# Reshaping a minibinder against dephospho-CoA kinase

The starting design is an 81-residue helical minibinder, and its target is dephospho-CoA kinase from a Flavobacteriales bacterium.

Target sequence: MLKIGLTGGIGSGKTTVAQVFEKLGVPVFYSDLEAKTCMQSDDVLIGQLKAIFGKGIYMDGVLQKSRLANIIFNDEKALKTINNLVHPAVQKSFEKWCANQDAYYVLKEAAIIFESGSEKGLDQVICVSAPDKIRMQRVMSRDAIKESQVLERMSQQWKQSRKIELAHFHIVNDEKQLLIPQVLEVHSLLLKQSVKIA

Starting binder: KIDKKKLLNSEDGYGEFELEKIKKKIKKGEWTEEDVKLIKEIKKFAEDELENNKDLSVKEKDKLYLNIVMASHLLKIIKKQ

Predicted starting complex, target first:
């Protein structure tokens, strides 16, 4: 069973692409959703986060997302520390999830794949891209934030061109090119590769 | 009887809502021959629209393509049962 990464910069629409693959019958693991689950229910991770950032990031057992967001805002070291604690917990969850799948291939949808080095545990990677102007507009509208805040978030990720170069497949989500035919082509190639290995 | 009014309704994604309902039926093993007929009708409508309608936007084309892909997938699942 092939393990395929699906990534893209903030505002690229990688989750929309993941949902199309899911409608084709491809199992999809949503890493950002699982990270939130781990921070809420993984007692070891919770203990580590409290020890580093203070017990006040949890109230009555519930993660205080705004407090955590304020701690990591403009603090590159704090963001790196959280990612280094969360990433192994999510990876363990992904491996358990894969063991229960019966499919030619699965997708791991994640905002950071190359940045975290998690591509080493994957057979291939799909990169979803969109023009920077469209990405910025999408994030500003979605999160109700200013352009400067989006630029700050973008600066914490690799440049889109670098991800495209390293990925095995590239899907463009620019609202000018058809999305579904691109997904179908990648899906066909991945099915052929999965049968060829079996 | 197939309700063709739903096939022409762009607010329902040209039949995407009906395909999602049938997908749930297939998961439960509760699909019928009328469901198969409806899947084929939605697929044919989408194919005909993509071929004949020159005024479709990129977004509308993607919705029609999505229905073709979904319909084809559902028919393959049914054929294996």
């Amino acid at each position: 069973m092939l393990k395929i990464g699906l990534t893209g910069g903030i505002g690229s629409g990688k989750t929309t692409v993941a949902q199309v693959f899911e409608k084709l019958g491809v199992p999809v693991f949503y890493s950002d959703l699982e990270a939130k689950t781990c921070m809420q229910s993984d007692d070891v991770l919770i203990g580590q986060l409290k020890a580093i950032f203070g017990k006040g990031i949890y109230m009555d057992g519930v993660l205080q997302k705004s407090r955590l967001a304020n701690i990591i805002f403009n603090d590159e070291k704090a963001l790196k520390t959280i990612n280094n604690l969360v990433h192994p917990a999510v990876q363990k969850s992904f491996e358990k999830w894969c063991a229960n799948q019966d499919a030619y291939y699965v997708l791991k949808e994640a905002a950071i794949i190359f940045e975290s080095g998690s591509e080493k545990g994957l057979d291939q990677v799909i990169c979803v891209s969109a023009p920077d102007k469209i990405r910025m507009q999408r994030v500003m509208s979605r999160d109700a934030i200013k352009e400067s805040q989006v630029l700050e978030r973008m600066s914490q990720q690799w440049k889109q061109s670098r991800k495209i170069e390293l990925a095995h497949f590239h899907i463009v989500n620019d609202e000018k090119q058809l999305l579904i035919p691109q997904v179908l082509e990648v899906h066909s190639l991945l099915l052929k590769q999965s049968v060829k290995i079996a | 009887k197939i309700d063709k009014k739903k096939l022409l309704n762009s607010e329902d994604g040209y039949g995407e809502f009906e395909l999602e309902k049938i997908k749930k039926k297939i998961k439960k093993g509760e699909w019928t021959e009328e469901d198969v007929k409806l899947i084929k009708e939605i697929k044919k409508f989408a194919e005909d629209e993509l071929e004949n309608n020159k005024d479709l936007s990129v977004k509308e084309k993607d919705k029609l393509y999505l229905n073709i892909v979904m319909a084809s997938h559902l028919l393959k699942i049914i054929k294996k049962q």

Every structure and binding outcome here is a computed prediction, with no experiment behind it.

The binder's third helix lies across two stretches of the target. At one end, binder V58, K61, D62 and Y65 gather around target L178, where a loop runs into a helix. Further along, binder L66, V69, M70 and H73 cover target K23, L24, G25, I180 and L184. From the binder's first helix, E16 and E20 form salt bridges with target K23.

In each round, a script makes replacements in the incumbent, the best binder so far.

## Round 1: K23Q, D62N, V69Y

Binder K23 grazes target E22 and K23, D62 hydrogen-bonds to the backbone of target L179 and I180, and V69 rests on target L24 and L184. Predicted binding is reduced. The variant has no reliable pose, so lost charge at 62 and crowding at 69 are only possible explanations.

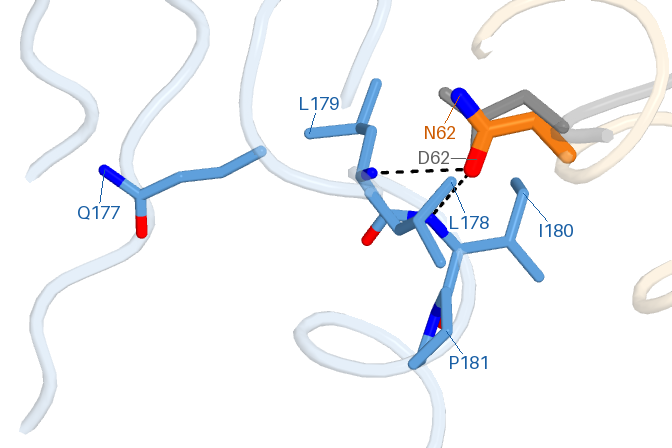
D62N beside target Q177 to P181, with the old side chain gray, the new one orange and target residues blue. These views use one predicted model apiece and draw its polar contacts as dashes; only those that persist from model to model count as bonds in the text.

## Round 2: V58R, Y65E

Binder V58 lies against target K176 and L178, while Y65 covers target L178, I180 and P181. The pair is predicted to weaken binding greatly. No dependable pose emerges, but two new charges plausibly suit this largely nonpolar patch poorly.

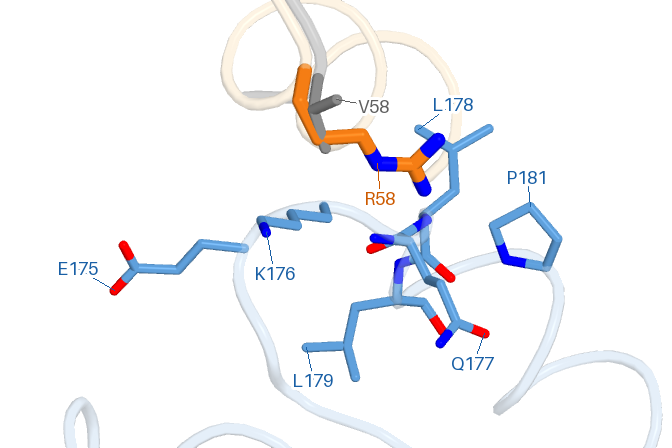
V58R, laid onto the incumbent's pose, near target E175 to L179 and P181.

## Round 3: E16D, V69K

Binder E16 pairs with target K23, and V69 touches target L24 and L184. Predicted binding drops sharply, and the binder's placement becomes uncertain. A lysine between two leucines may be costly, although the shorter acid at 16 could contribute.

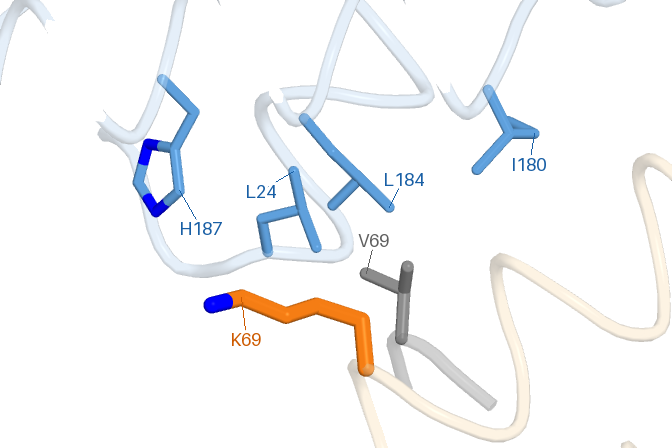
V69K among target L24, I180, L184 and H187.

## Round 4: V58R, K61I, Y65R

All three original binder residues touch target L178. Replacing them leaves predicted binding much reduced, with no trustworthy pose. As in round 2, charges arrive at both 58 and 65, which may spoil the packing around that leucine.

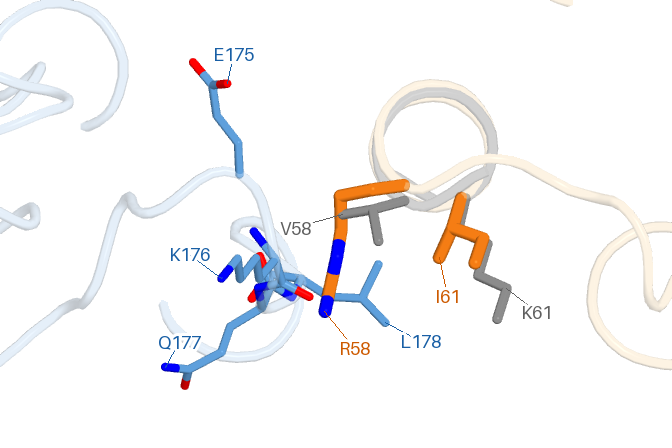
V58R and K61I, laid onto the incumbent's pose, beside target E175 to L178.

## Round 5: V58Y, D62E

Binder V58 meets target K176 and L178, and D62 nestles against target L178 to I180. These replacements are predicted to weaken binding, so the starting design remains the incumbent.

Y58 spreads over target E175 to L178 and hydrogen-bonds to the Q177 backbone. E62 keeps the backbone bonds but loses its packing against target I180. Perhaps the longer acid fits less snugly, offsetting the tyrosine's added contacts.

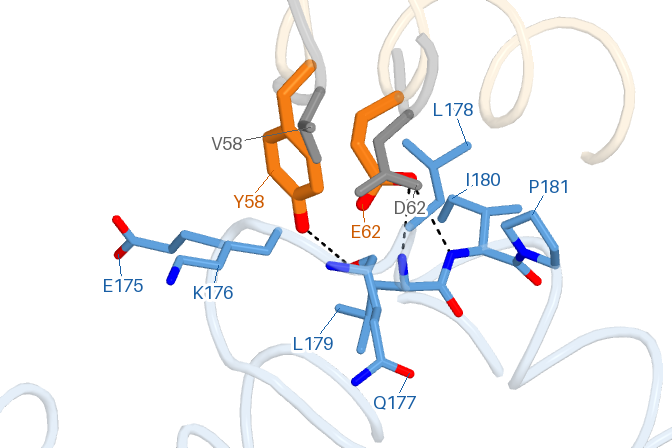
V58Y and D62E along target E175 to P181.

## Round 6: E20D, M70V, H73Y

Binder E20 and M70 both meet target K23, through a salt bridge and packing respectively. H73 lies on target L24 and G25 and hydrogen-bonds to the L24 backbone. Predicted binding is improved, and all three replacements carry forward.

D20 keeps the salt bridge, V70 only brushes target K23 and L24, and Y73 covers target L24 and G25 without the hydrogen bond. A broader ring may suit the backbone that glycine leaves exposed, though no replacement can be credited alone.

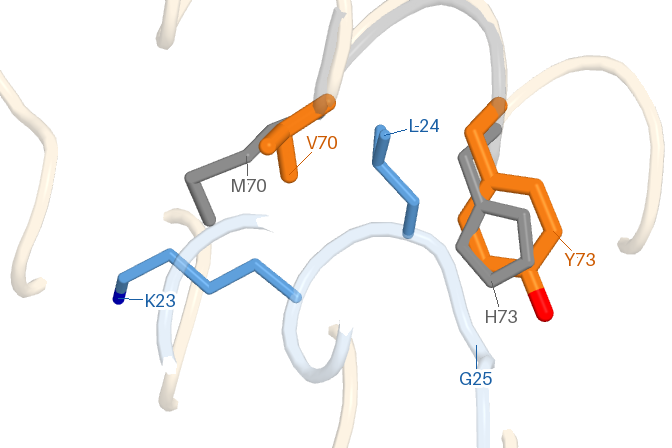
M70V and H73Y beside target K23, L24 and G25.

## Round 7: K59Q, L66I

Binder K59 just reaches target E175, while L66 sits against target K23 and I180. The result is a large reduction in predicted binding. Both new residues keep the same partners, so the contacts do not explain it. Isoleucine branches closer to the backbone than leucine and may fit this helical position less well.

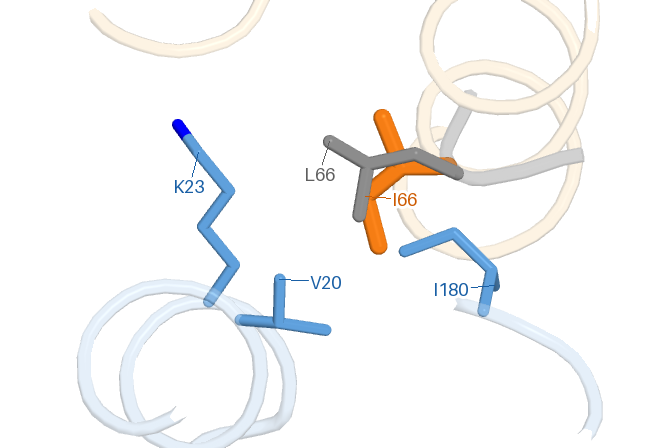
L66I near target V20, K23 and I180.

## Round 8: D20P, K59R, L66I

Binder D20 pairs with target K23, K59 skims target E175, and L66 contacts target K23 and I180. This combination is predicted to weaken binding severely.

R59 gains a salt bridge to target E175, but P20 loses the one to target K23. Binder K23 also loses a hydrogen bond it makes in the incumbent to the target's E22 backbone. Proline may distort the first helix, and L66I is again a suspect, though never tested alone.

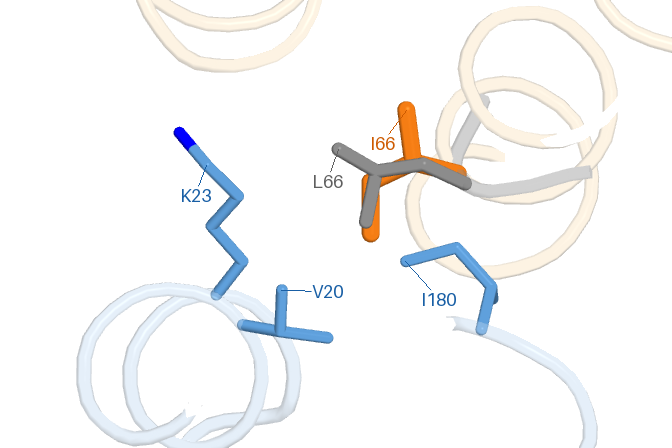
L66I with target V20, K23 and I180.

## Round 9: K23H, I68V

Binder K23 hydrogen-bonds to the backbone of target E22, whereas I68 has no lasting target contact. Together the replacements are predicted to strengthen binding, and both join the incumbent. H23 only grazes target E22 and K23, and V68 still lacks a steady partner. The contacts leave this gain unexplained.

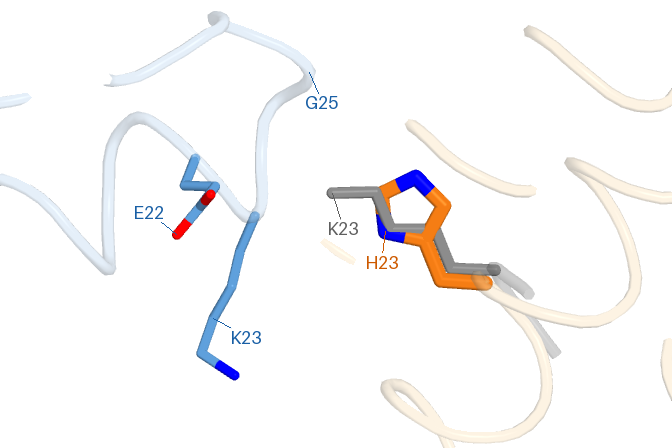
Binder K23H beside target E22, K23 and G25.

## Round 10: H23Q, V58S, K61V

Binder H23 lightly touches target E22 and K23, V58 now contacts target E175, K176 and L178, and K61 leans on that same leucine. Predicted binding is reduced.

Q23 and S58 hydrogen-bond to the backbones of target K23 and E175 respectively, and V61 still meets target L178. Serine gives up the valine's packing, however, and the new bonds may not repay that loss.

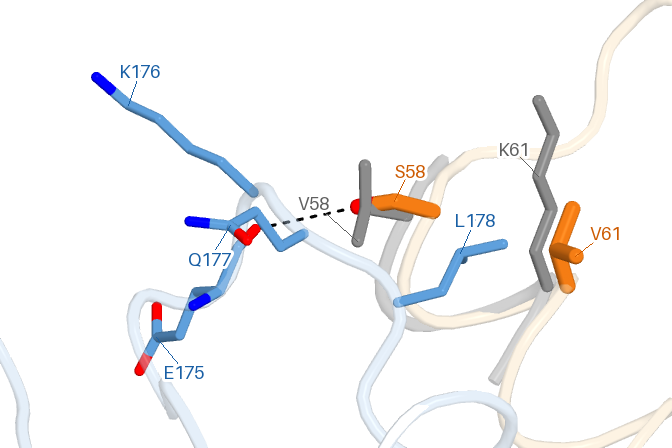
V58S and K61V along target E175 to L178.

## Round 11: L7F, V69A

Binder L7 sits in a loop without steady target contact, and V69 presses on target L24 and L184. Predicted binding improves, making this variant the incumbent.

F7 finds no stable partner, A69 packs only against target L184, and binder V58 loses its contact with target E175. Alanine is small and favors helices, so it may let the third helix settle better. An effect of F7 on the binder's own fold is also possible.

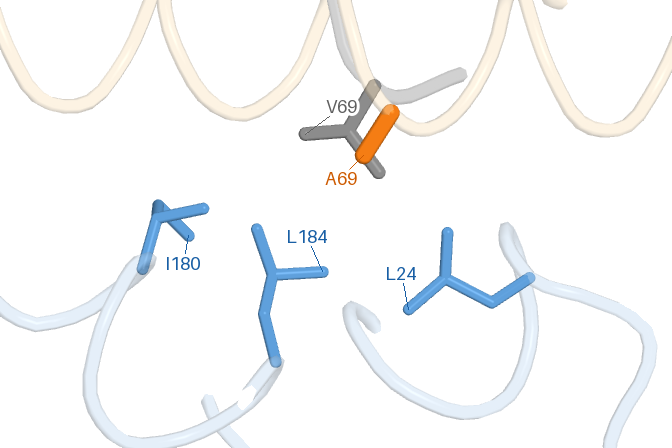
V69A among target L24, I180 and L184.

## Round 12: D20G, Y65L, L66K

Binder D20 bridges to target K23, Y65 covers target I180 and P181, and L66 spans target K23 and I180. Predicted binding falls steeply.

L65 keeps the tyrosine's partners, but G20 loses the salt bridge and K66 retains only target I180. Removing an acid while adding a positive charge near target K23 is probably unfavorable, and glycine may also loosen the helix.

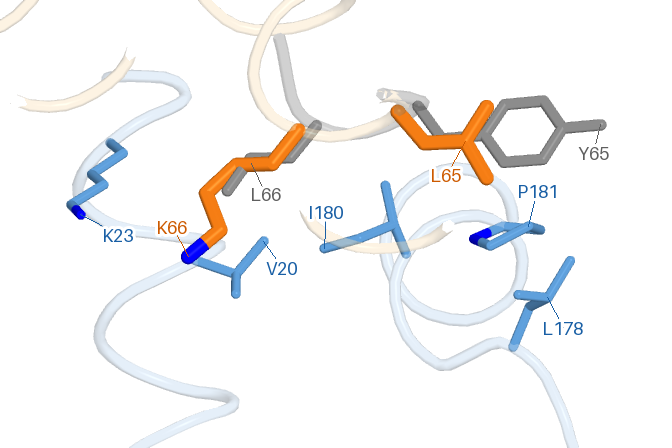
Y65L and L66K near target V20, K23, L178, I180 and P181.

## Round 13: A69G, Y73A

Binder A69 touches target L184, and Y73 lies across target L24 and G25. Trimming both is predicted to weaken binding.

G69 hardly reaches the target, and A73 keeps only target L24. Elsewhere, binder V58 loses target K176, while binder K80 gains a hydrogen bond to target Y104. Thinner packing and a more flexible helix are likely costs.

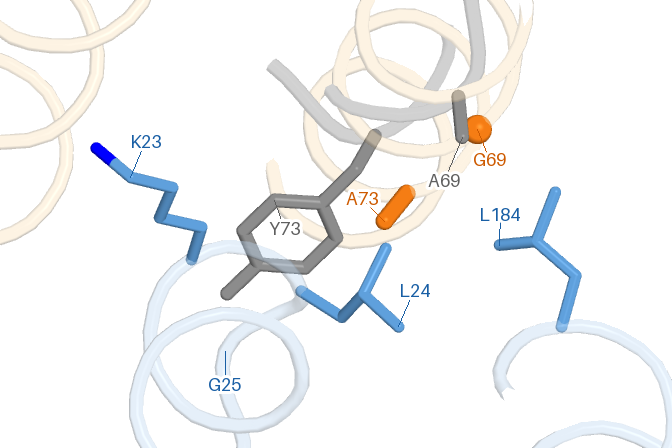
A69G and Y73A beside target K23, L24, G25 and L184.

## Round 14: E16P, D20N

Both binder acids form salt bridges with target K23. With them replaced, predicted binding is reduced. P16 has no steady contact and N20 merely brushes the lysine. This suggests that the charge pairing matters, although proline may also disturb the helix.

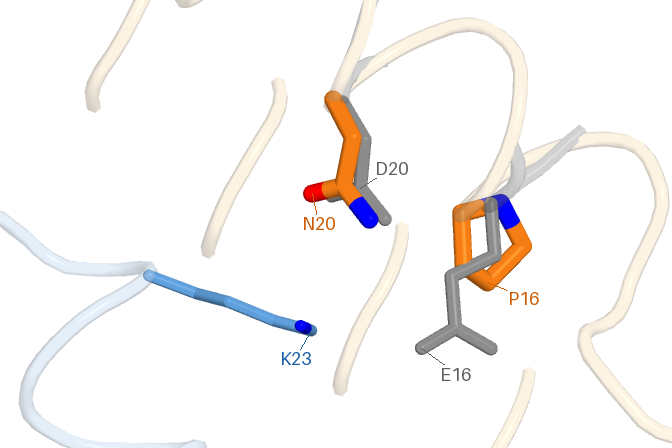
E16P and D20N near target K23.

## Round 15: E16R, K61R, Y65Q

Binder E16 pairs with target K23, K61 touches target L178, and Y65 rests on target I180 and P181. The trio is predicted to weaken binding.

R61 and Q65 keep their predecessors' partners, but R16 puts a positive charge close to target K23, and binder L66 loses contact with that lysine. Repulsion is a plausible cause, as is losing the aromatic ring at 65.

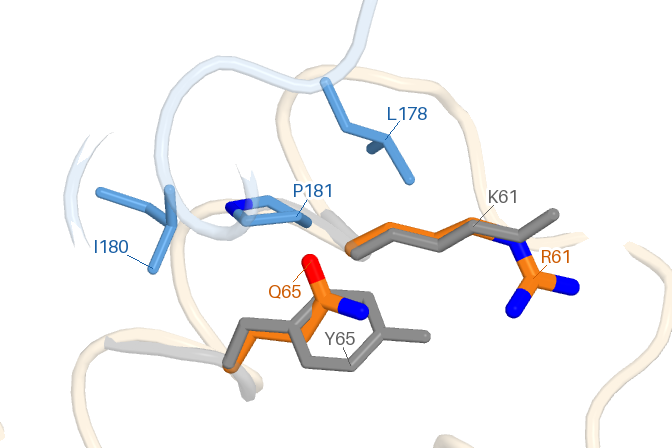
K61R and Y65Q against target L178, I180 and P181.

## What this target wants from a binder

The best design is the incumbent from round 11, carrying L7F, E20D, K23H, I68V, V69A, M70V and H73Y. Its interface is confidently modelled, and its predicted binding is greatly improved over the start.

Final binder: KIDKKKFLNSEDGYGEFELDKIHKKIKKGEWTEEDVKLIKEIKKFAEDELENNKDLSVKEKDKLYLNVAVASYLLKIIKKQ

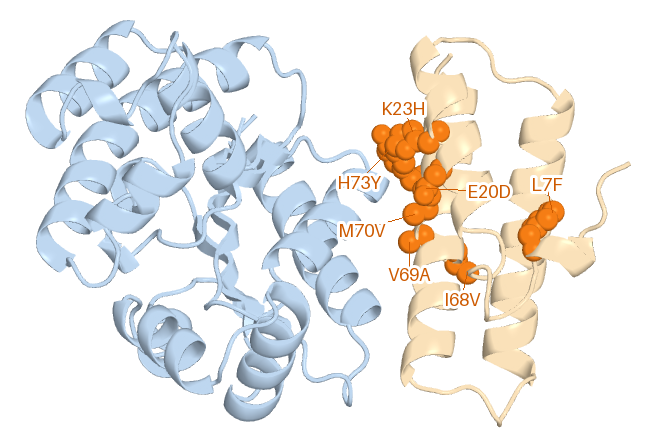
The final complex, with the target pale blue, the binder pale orange and side chains that differ from the start as orange spheres.

Because replacements always came in groups, preferences at single positions are inferences. Along the binder's third helix, the predictions favor keeping V58 and K61 against target L178, with a short acid at 62 bonding to the backbone of target L179 and I180. They also favor tyrosine at 65 and leucine at 66, giving nonpolar cover to target I180.

Further along, the favored combination is a small alanine at 69 against target L184, valine at 70 against target K23, and tyrosine at 73 over target L24 and G25. On the first helix, acids at 16 and 20 complement target K23.

The predictions disfavor designs with new charges at binder positions 58, 65, 66 or 69, isoleucine at 66, a positive charge at 16, or proline or glycine at helical contact sites. An added hydrogen bond or salt bridge is no guarantee of better predicted binding when existing contacts are lost along the way.